Shaping a nanobody against ribonuclease P protein component 1

The target is ribonuclease P protein component 1 from Thermoprotei, a subunit of the enzyme that trims the 5′ ends of precursor transfer RNAs. The site considered here lies mostly on β-strands and mixes nonpolar side chains with charged ones.

The target sequence, which may represent one domain of the protein, is: MRRGSDNIYHHILIGLETEIISSTDPSLENIKGIVVDETARTLKIYSPDDNKIRIVSKIGTVFKFKIPETMEEIIVMGDRLLGRPGQRIKKVIRI

The binder is a nanobody of 121 residues with the starting sequence: QVQLVESGGGVVQPGRSLRLSCAASGFIVRFMDTGWYRQAPGKQRELVASIGRFDGSTNYADSVKGRFTISRDNSKNTMYLQMNSLKPEDTAVYYCAKAKLFYLSEDNAYWGQGTQVTVSS

Computed backbone of the complex, before any changes:
């Protein structure tokens, strides 16, 4: 069985390809990029198309992630990514 | 605008070394899968080496393992290919490449203009 939205809550999101499906900020909708950092409430998303990093609230945002092992696309409400389930390992990307 | 500018090609004798450089602009090299391809006359373009975003994991074509080393310098936004023990069959145009999206592949890449490497006696 492929990974579902429940499995994503336990995984490190940094490095995943993502698309913003819906946002309370319409300027973010359809932005595609790569997750480059995560906090309890936000994702930093790098968009190579315009070479910008955006800090995106998890609350009010629906994300699509691509799972590299299976190429499966999963749609996740960002509200469900809040408070880090307490078990997610956040990795800091040192520059 | 994405730009990839290769340099360091030339004509060398077998057994010698060259270092190729790829200066990148319009994207951040550390955040993208990148690599080197080559195309010999009359052959299809082939992957030589790739380096993954963030952790820098590398992959090499079997024909170059142990001789070539891909690397990057994130402070210069530049990628390198160190080519040691060069052989005549390494003669090709070498292209720097960047993934368009999630992973690097021939169908999913932006390309530089290429730099010629010629290995001849």
């Amino acid at each position: 069985m492929r990974r579902g939205s429940d499995n994503i809550y336990h995984h490190i999101l940094i490095g995943l390809e993502t698309e913003i499906i819906s946002s309370t900020d319409p300027s973010l909708e359809n932005i595609k990029g790569i997750v480059v950092d995560e906090t309890a409430r936000t994702l930093k998303i790098y968009s190579p198309d315009d070479n910008k990093i955006r800090i995106v609230s998890k609350i009010g945002t629906v994300f699509k992630f691509k799972i590299p092992e299976t190429m499966e696309e999963i749609i996740v409400m960002g509200d469900r990514l809040l408070g880090r389930p307490g078990q997610r390992i956040k990795k800091v990307i040192r520059i | 605008q994405v730009q990839l500018v290769e340099s360091g090609g030339g004509v060398v004798q077998p057994g010698r070394s060259l270092r190729l450089s790829c200066a990148a602009s319009g994207f951040i090299v550390r955040f993208m899968d990148t690599g080197w391809y080559r195309q010999a006359p009359g052959k299809q373009r082939e992957l030589v080496a790739s380096i993954g975003r963030f952790d820098g994991s590398t992959n090499y074509a079997d024909s170059v393992k142990g001789r070539f080393t891909i690397s990057r310098d994130n402070s210069k936004n530049t990628m390198y290919l160190q080519m040691n023990s060069l052989k005549p069959e390494d003669t090709a145009v070498y292209y720097c490449a960047k993934a368009k999206l999630f992973y690097l592949s021939e169908d999913n890449a932006y390309w530089g203009q290429g730099t010629q490497v010629t290995v001849s006696s």

Residues are numbered sequentially along each chain, without an antibody scheme, and the binder's variable loops are called CDR1, CDR2 and CDR3. Every structure, gain and loss described here is a computational estimate, not a measurement. The starting design cannot be placed on the target with confidence.

The variant with alanine in place of Gly52 in CDR2, and glycine in place of both Tyr103 and Glu106 in CDR3, is expected to bind more tightly than the starting design. A defined complex now emerges, although none of the new residues holds a steady contact with the target. The benefit may come indirectly through loop shape, and no single mutation can be credited. All three are carried forward.

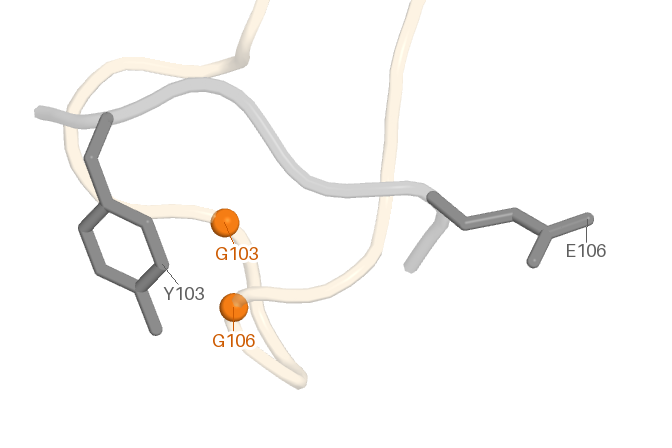
Glycine in place of binder Tyr103 and Glu106, with the old binder laid onto the new pose, old side chains gray and new residues orange; target residues, otherwise blue, are too distant to appear. Dashes in these pictures mark polar contacts in a single prediction; the text goes by what most predictions agree on, which may be fewer bonds.

The model suggests that leucine in place of Met32 in CDR1 leaves affinity higher than in the best design so far. Methionine lies against target Ile34, Tyr46 and Pro48, whereas leucine keeps only Pro48. The contacts do not explain the gain, although a less flexible side chain may cost less to immobilize. Leu32 is adopted.

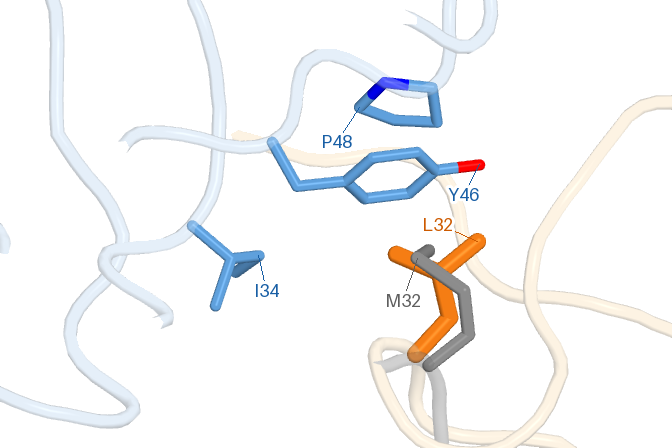
Leucine in place of binder Met32, beside target Ile34, Tyr46 and Pro48.

Tyrosine in place of Arg53, within CDR2, is predicted to disfavor binding strongly. Arginine donates a hydrogen bond to the backbone of target Gly15 and rests against target Ile34, while the tyrosine variant has no reliable placement. A rigid ring probably cannot reproduce this pairing of a long nonpolar stem with a polar tip. Arg53 stays.

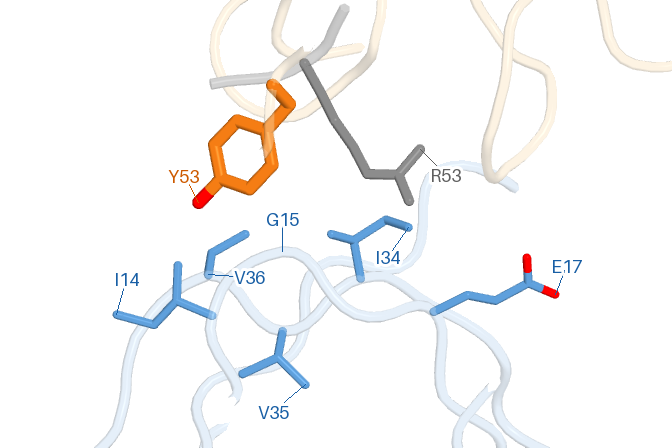
Tyrosine in place of binder Arg53, with target residues including Gly15, Glu17 and Ile34.

For valine in place of Gly26 in CDR1, the model returns greatly impaired binding. Glycine only grazes target Tyr46, Pro48 and Asn51, yet with valine the complex becomes uncertain. The loop may need the backbone freedom of glycine, or may lack room for a branched side chain. The mutation is discarded.

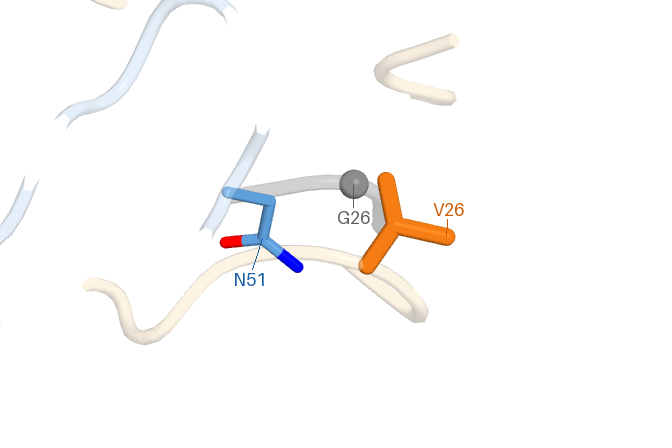
Valine in place of binder Gly26, near target Asn51.

In simulations of the complex, the variant with leucine in place of Gly26 and phenylalanine in place of Leu32 binds far less favorably than the best design so far. No dependable pose remains to preserve the contact of binder Leu32 with target Pro48. The result fits a need for glycine at position 26, but the larger ring at 32 could also contribute. Neither mutation is kept.

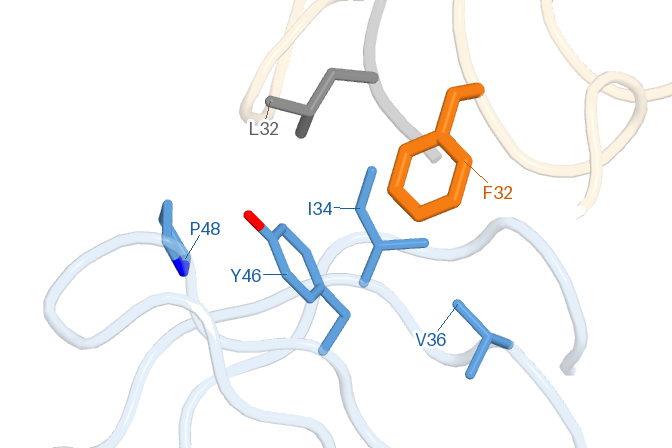
Phenylalanine in place of binder Leu32, with target Ile34, Val36, Tyr46 and Pro48.

The variant with lysine in place of Leu101 in CDR3 should, by prediction, bind less tightly than the best design so far. Leucine covers target Glu17, Gly33, Ile34 and Pro48; lysine instead forms a salt bridge with target Asp49, and the binder shifts. Binder Leu32 gains target Tyr46, and binder Phe102 gains target Lys32 and Gly33. However, binder Ile28 loses both its backbone hydrogen bond and its packing with target Tyr46, and binder Phe54 leaves target Ile34. The new charge pair apparently does not repay these losses, so Leu101 stays.

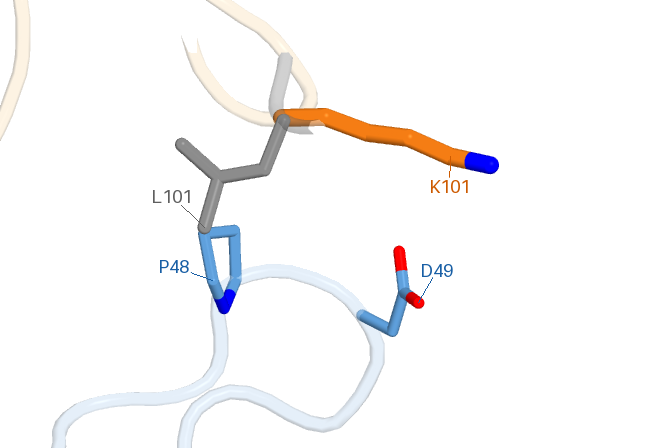
Lysine in place of binder Leu101 near target Pro48 and Asp49, with the old binder laid onto the new pose.

The model suggests that tryptophan in place of Phe31, together with serine in place of Leu32, leaves affinity far lower than before. In the best design so far, binder Phe31 sits against target Val36 and Tyr46, and binder Leu32 against target Pro48. The variant finds no convincing position. Enlarging one side chain while making its neighbor small and polar may spoil the fit to this nonpolar patch, and both mutations are dropped.

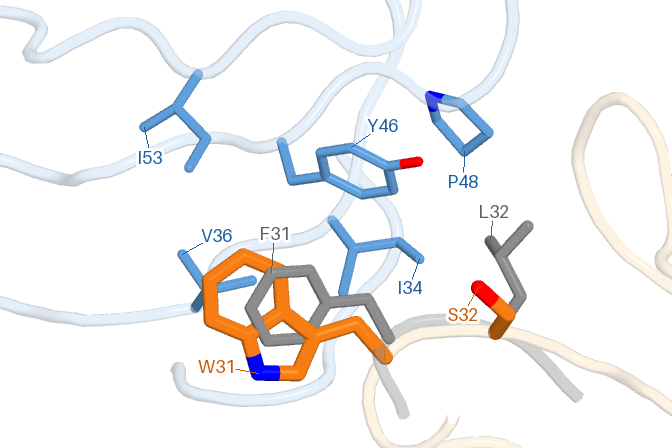
Tryptophan and serine in place of binder Phe31 and Leu32, with target residues including Val36, Tyr46 and Pro48.

Alanine in place of Phe27 and tryptophan in place of Leu101, both within the binding loops, are predicted to disfavor binding heavily. Binder Phe27 only brushes target Tyr46 and Asn51, while binder Leu101 is seated around target Gly33 and Ile34. The variant's placement is unresolved. Alanine may withdraw support from CDR1, or tryptophan may be too bulky for its seat. Neither is retained.

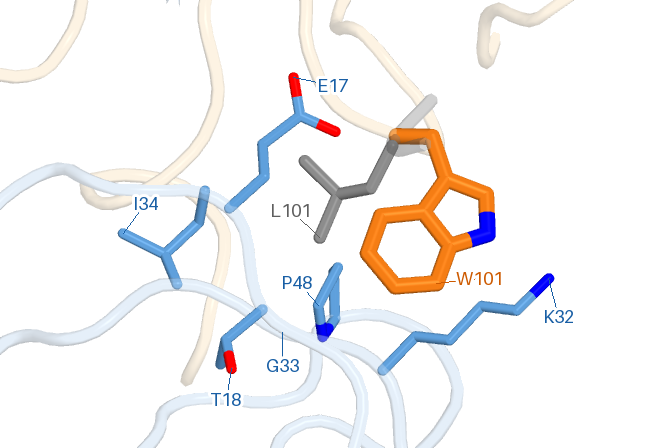
Tryptophan in place of binder Leu101 near target Glu17, Gly33, Ile34 and Pro48, with the variant laid onto the earlier design's pose.

For phenylalanine in place of Ile28, isoleucine in place of Phe54 and glycine in place of Leu101, the model returns impaired binding. Binder Phe28 still meets target Tyr46 but lacks the backbone hydrogen bond. Binder Phe54 spans target Ile14, Gly15, Ile34 and Val36, of which isoleucine keeps only Gly15, and Gly101 makes no lasting contact. In the shifted pose, binder Gly26 gains a backbone hydrogen bond to target Asn51, while binder Leu32 and Phe102 reach target Tyr46 and Lys32, respectively. These additions seem insufficient compensation, and the variant is set aside.

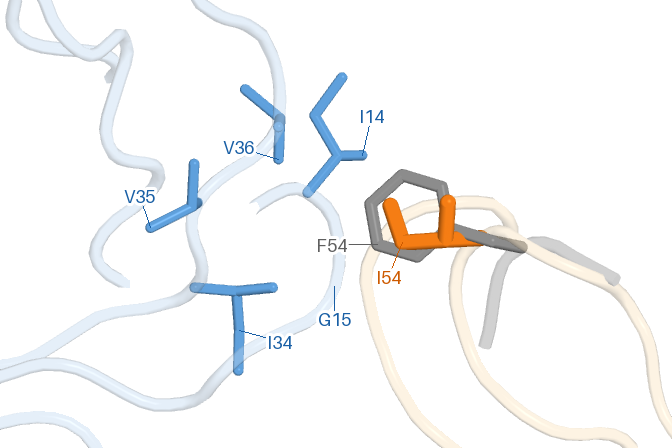
Isoleucine in place of binder Phe54, with target Ile14, Gly15, Ile34, Val35 and Val36.

In simulations, the variant with tryptophan in place of Gly26, glutamate in place of Ile28 and asparagine in place of Phe31 binds far less favorably than the best design so far. Binder Ile28 and Phe31 both lean on target Tyr46, and the altered loop yields no trustworthy complex. Polar replacements plausibly suit that ring poorly, although the loss of Gly26 might suffice alone. None is kept.

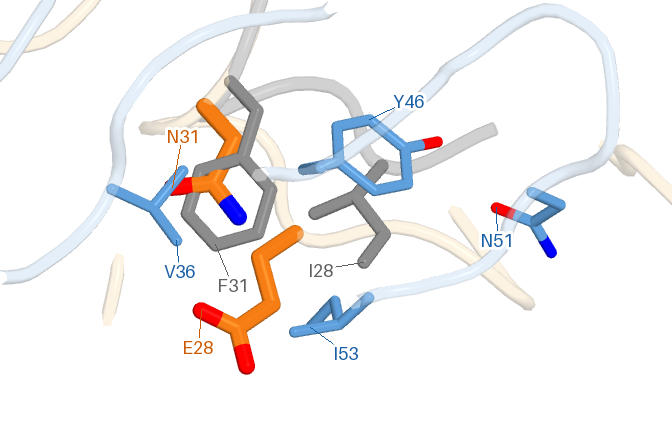
Asparagine and glutamate in place of binder Phe31 and Ile28, with target Val36, Tyr46, Asn51 and Ile53.

The variant with arginine in place of Phe31 is expected to bind much less tightly than the best design so far. The ring that covers target Val36 and Tyr46 is gone, and the binder can no longer be placed reliably. This mutation isolates position 31 and suggests that the patch suits a nonpolar ring better than a charged group, which is costly to remove from water. Phe31 stays.

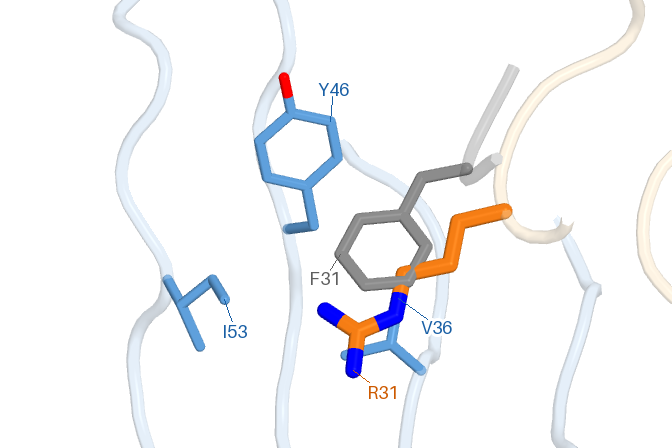
Arginine in place of binder Phe31, beside target Val36, Tyr46 and Ile53.

The model suggests that threonine in place of Phe31, tyrosine in place of Lys98 and isoleucine in place of Leu101 leave affinity far lower than before. Binder Lys98 has no persistent target partner, but Phe31 and Leu101 both supply packing, and the variant has no well-defined pose. Loss of the ring is a plausible cause, though the effects cannot be separated. All three mutations are rejected.

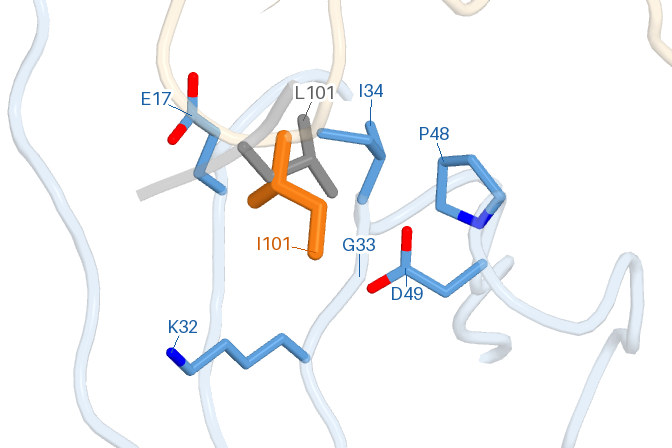
Isoleucine in place of binder Leu101, with target residues including Glu17, Gly33, Ile34 and Pro48.

Leucine in place of Phe54, within CDR2, is predicted to favor binding. Phenylalanine contacts target Ile14, Gly15, Ile34 and Val36, whereas leucine settles against Val36 alone. The contacts again offer no direct explanation, but a smaller hydrophobic side chain may let the surrounding loops sit more comfortably. This variant becomes the best design so far.

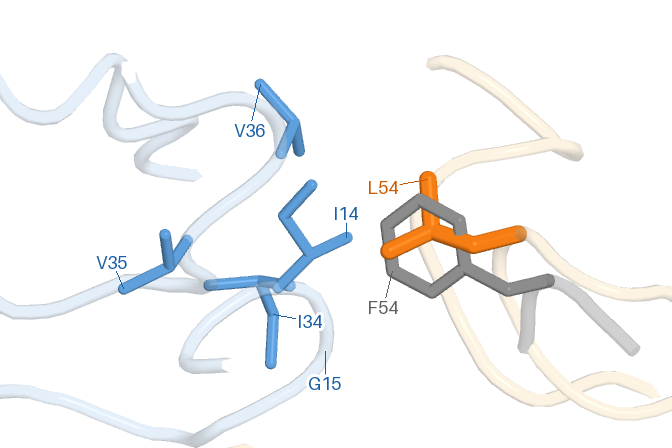
Leucine in place of binder Phe54, with target Ile14, Gly15, Ile34, Val35 and Val36.

For asparagine in place of Ile28, serine in place of Leu54 and glutamine in place of Gly103, the model returns severely impaired binding. Binder Ile28 and Leu54 present nonpolar surfaces to target Tyr46 and Val36, respectively, while Gly103 has no steady partner. The variant lacks a credible pose, perhaps because those surfaces turn polar or because CDR3 loses flexibility. It is not pursued.

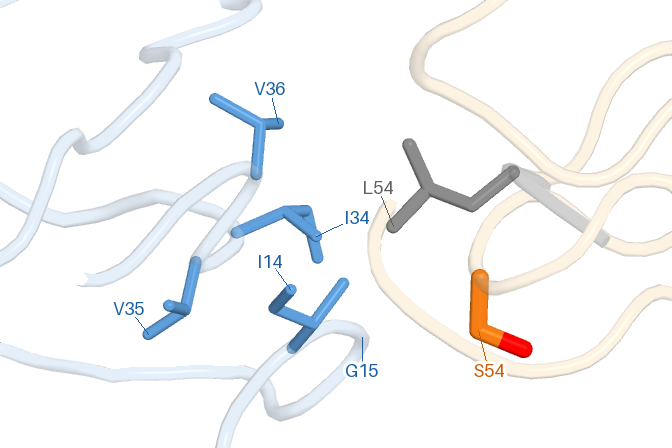
Serine in place of binder Leu54, with target Ile14, Gly15, Ile34, Val35 and Val36.

In simulations, the variant with leucine in place of Gly26 and glutamine in place of Arg53 binds far less favorably than the best design so far. Its position on the target is uncertain. Glutamine can donate hydrogen bonds but may be too short to reach target Gly15 as arginine does, and leucine may distort CDR1 where glycine skims target Asn51. Either could account for the loss, and neither is kept.

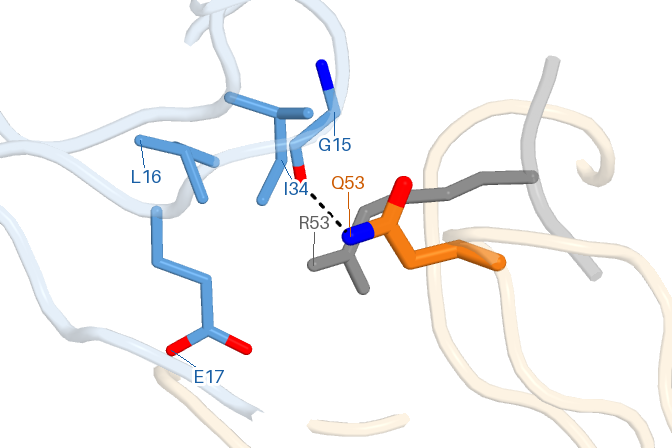
Glutamine in place of binder Arg53, with target Gly15, Leu16, Glu17 and Ile34.

The variant with tyrosine in place of Phe27, leucine in place of Ile28 and phenylalanine in place of Leu101 should, by prediction, bind much less tightly than the best design so far. Binder Tyr27 still brushes target Tyr46 and Asn51, and Leu28 preserves both the hydrogen bond and the packing with target Tyr46. Binder Phe101, however, trades the close seating of leucine for glancing contact with target Glu17, Lys32 and Asp49. This points to a poor fit at position 101 without proving it. The variant is discarded.

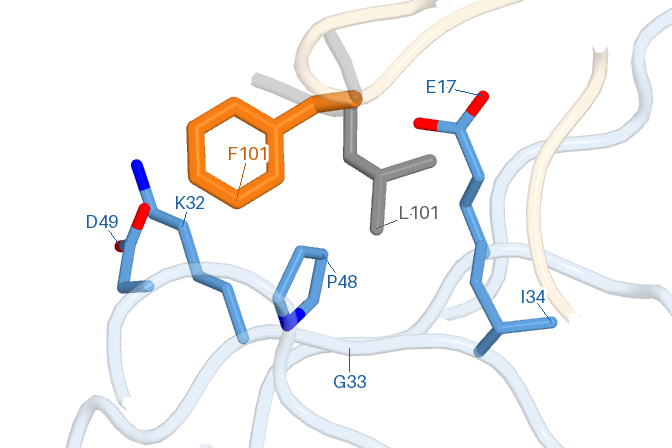
Phenylalanine in place of binder Leu101, with target residues including Glu17, Lys32, Ile34 and Asp49.

The model suggests that methionine in place of Leu32, with proline in place of Leu104, leaves affinity higher than before. In the design carrying Leu54, binder Leu32 already touches target Tyr46 and Pro48, and methionine does the same. Position 104 makes no steady contact in either form, but binder Leu101 gains target Lys32 and binder Phe102 gains target Glu73. Proline may hold CDR3 in a useful shape, although its effect is not separated from the return to methionine. Both mutations are carried forward.

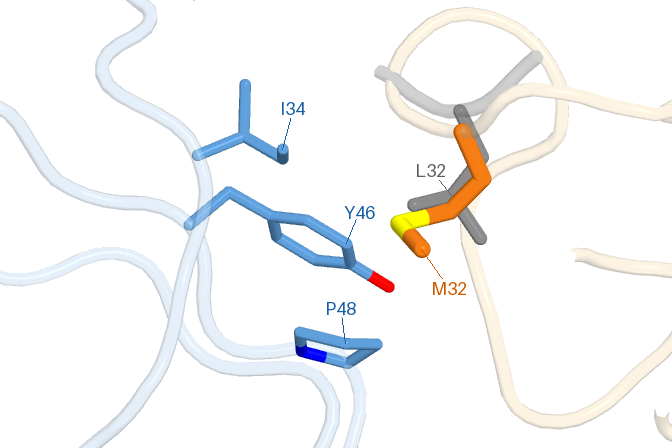
Methionine in place of binder Leu32, beside target Ile34, Tyr46 and Pro48.

Histidine in place of Met32, serine in place of Leu54 and glutamine in place of Gly103, spread across the binding loops, are predicted to disfavor binding strongly. Beforehand, binder Met32 rests on target Tyr46 and Pro48, Leu54 only skims the target surface around Ile34 and Val36, and Gly103 grazes target Lys66. Afterward no reliable complex emerges. Added polarity or an altered CDR3 backbone could be responsible, and none of the mutations is kept.

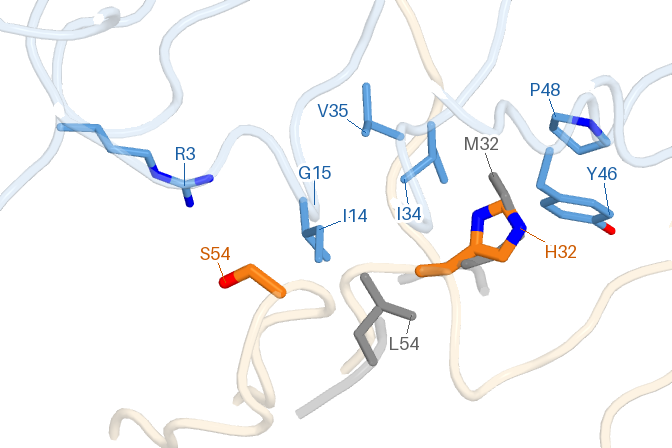
Histidine and serine in place of binder Met32 and Leu54, with target residues including Ile14, Ile34, Tyr46 and Pro48.

The best design overall carries Ala52, Leu54, Gly103, Pro104 and Gly106, with the original Met32 restored. It is predicted to bind far better than the starting design, although its modelled interface is only moderately confident.

Its sequence is: QVQLVESGGGVVQPGRSLRLSCAASGFIVRFMDTGWYRQAPGKQRELVASIARLDGSTNYADSVKGRFTISRDNSKNTMYLQMNSLKPEDTAVYYCAKAKLFGPSGDNAYWGQGTQVTVSS

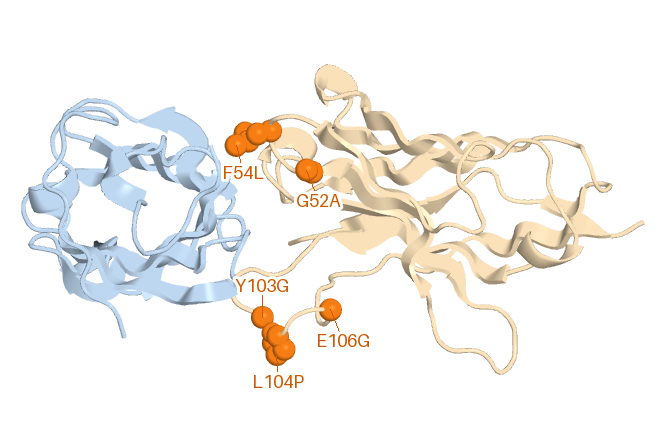
The whole final complex, with the target pale blue, the binder pale orange and side chains that differ from the start shown as orange spheres.

The predictions favor a binder that covers target Ile34, Val36, Tyr46 and Pro48 with hydrophobic side chains of suitable size, supported by hydrogen bonds involving backbone atoms. In CDR1, Ile28 packs against target Tyr46 and bonds to it through its backbone, Phe31 covers target Val36, Tyr46 and Ile53, and methionine or leucine at position 32 meets target Pro48. In CDR2, Arg53 links the backbone of target Gly15 with target Ile34, and leucine is preferred to phenylalanine at position 54. In CDR3, Leu101 fits against target Glu17, Lys32, Gly33, Ile34 and Pro48. Binder Phe102, never itself varied, makes a backbone hydrogen bond to target Glu17 and lies across target Glu17, Thr18, Glu19, Lys32, Lys64, Lys66 and Glu73.

The predictions also favor Ala52, Gly103, Pro104 and Gly106 in the binder, which appear only in combined mutations and may act through loop shape. They argue against replacing binder Gly26 or Arg53, and against a positive charge at binder position 31 or 101. With less certainty, because other mutations accompany them, they also disfavor aromatic bulk at position 101 and polar side chains at positions 28, 32 and 54.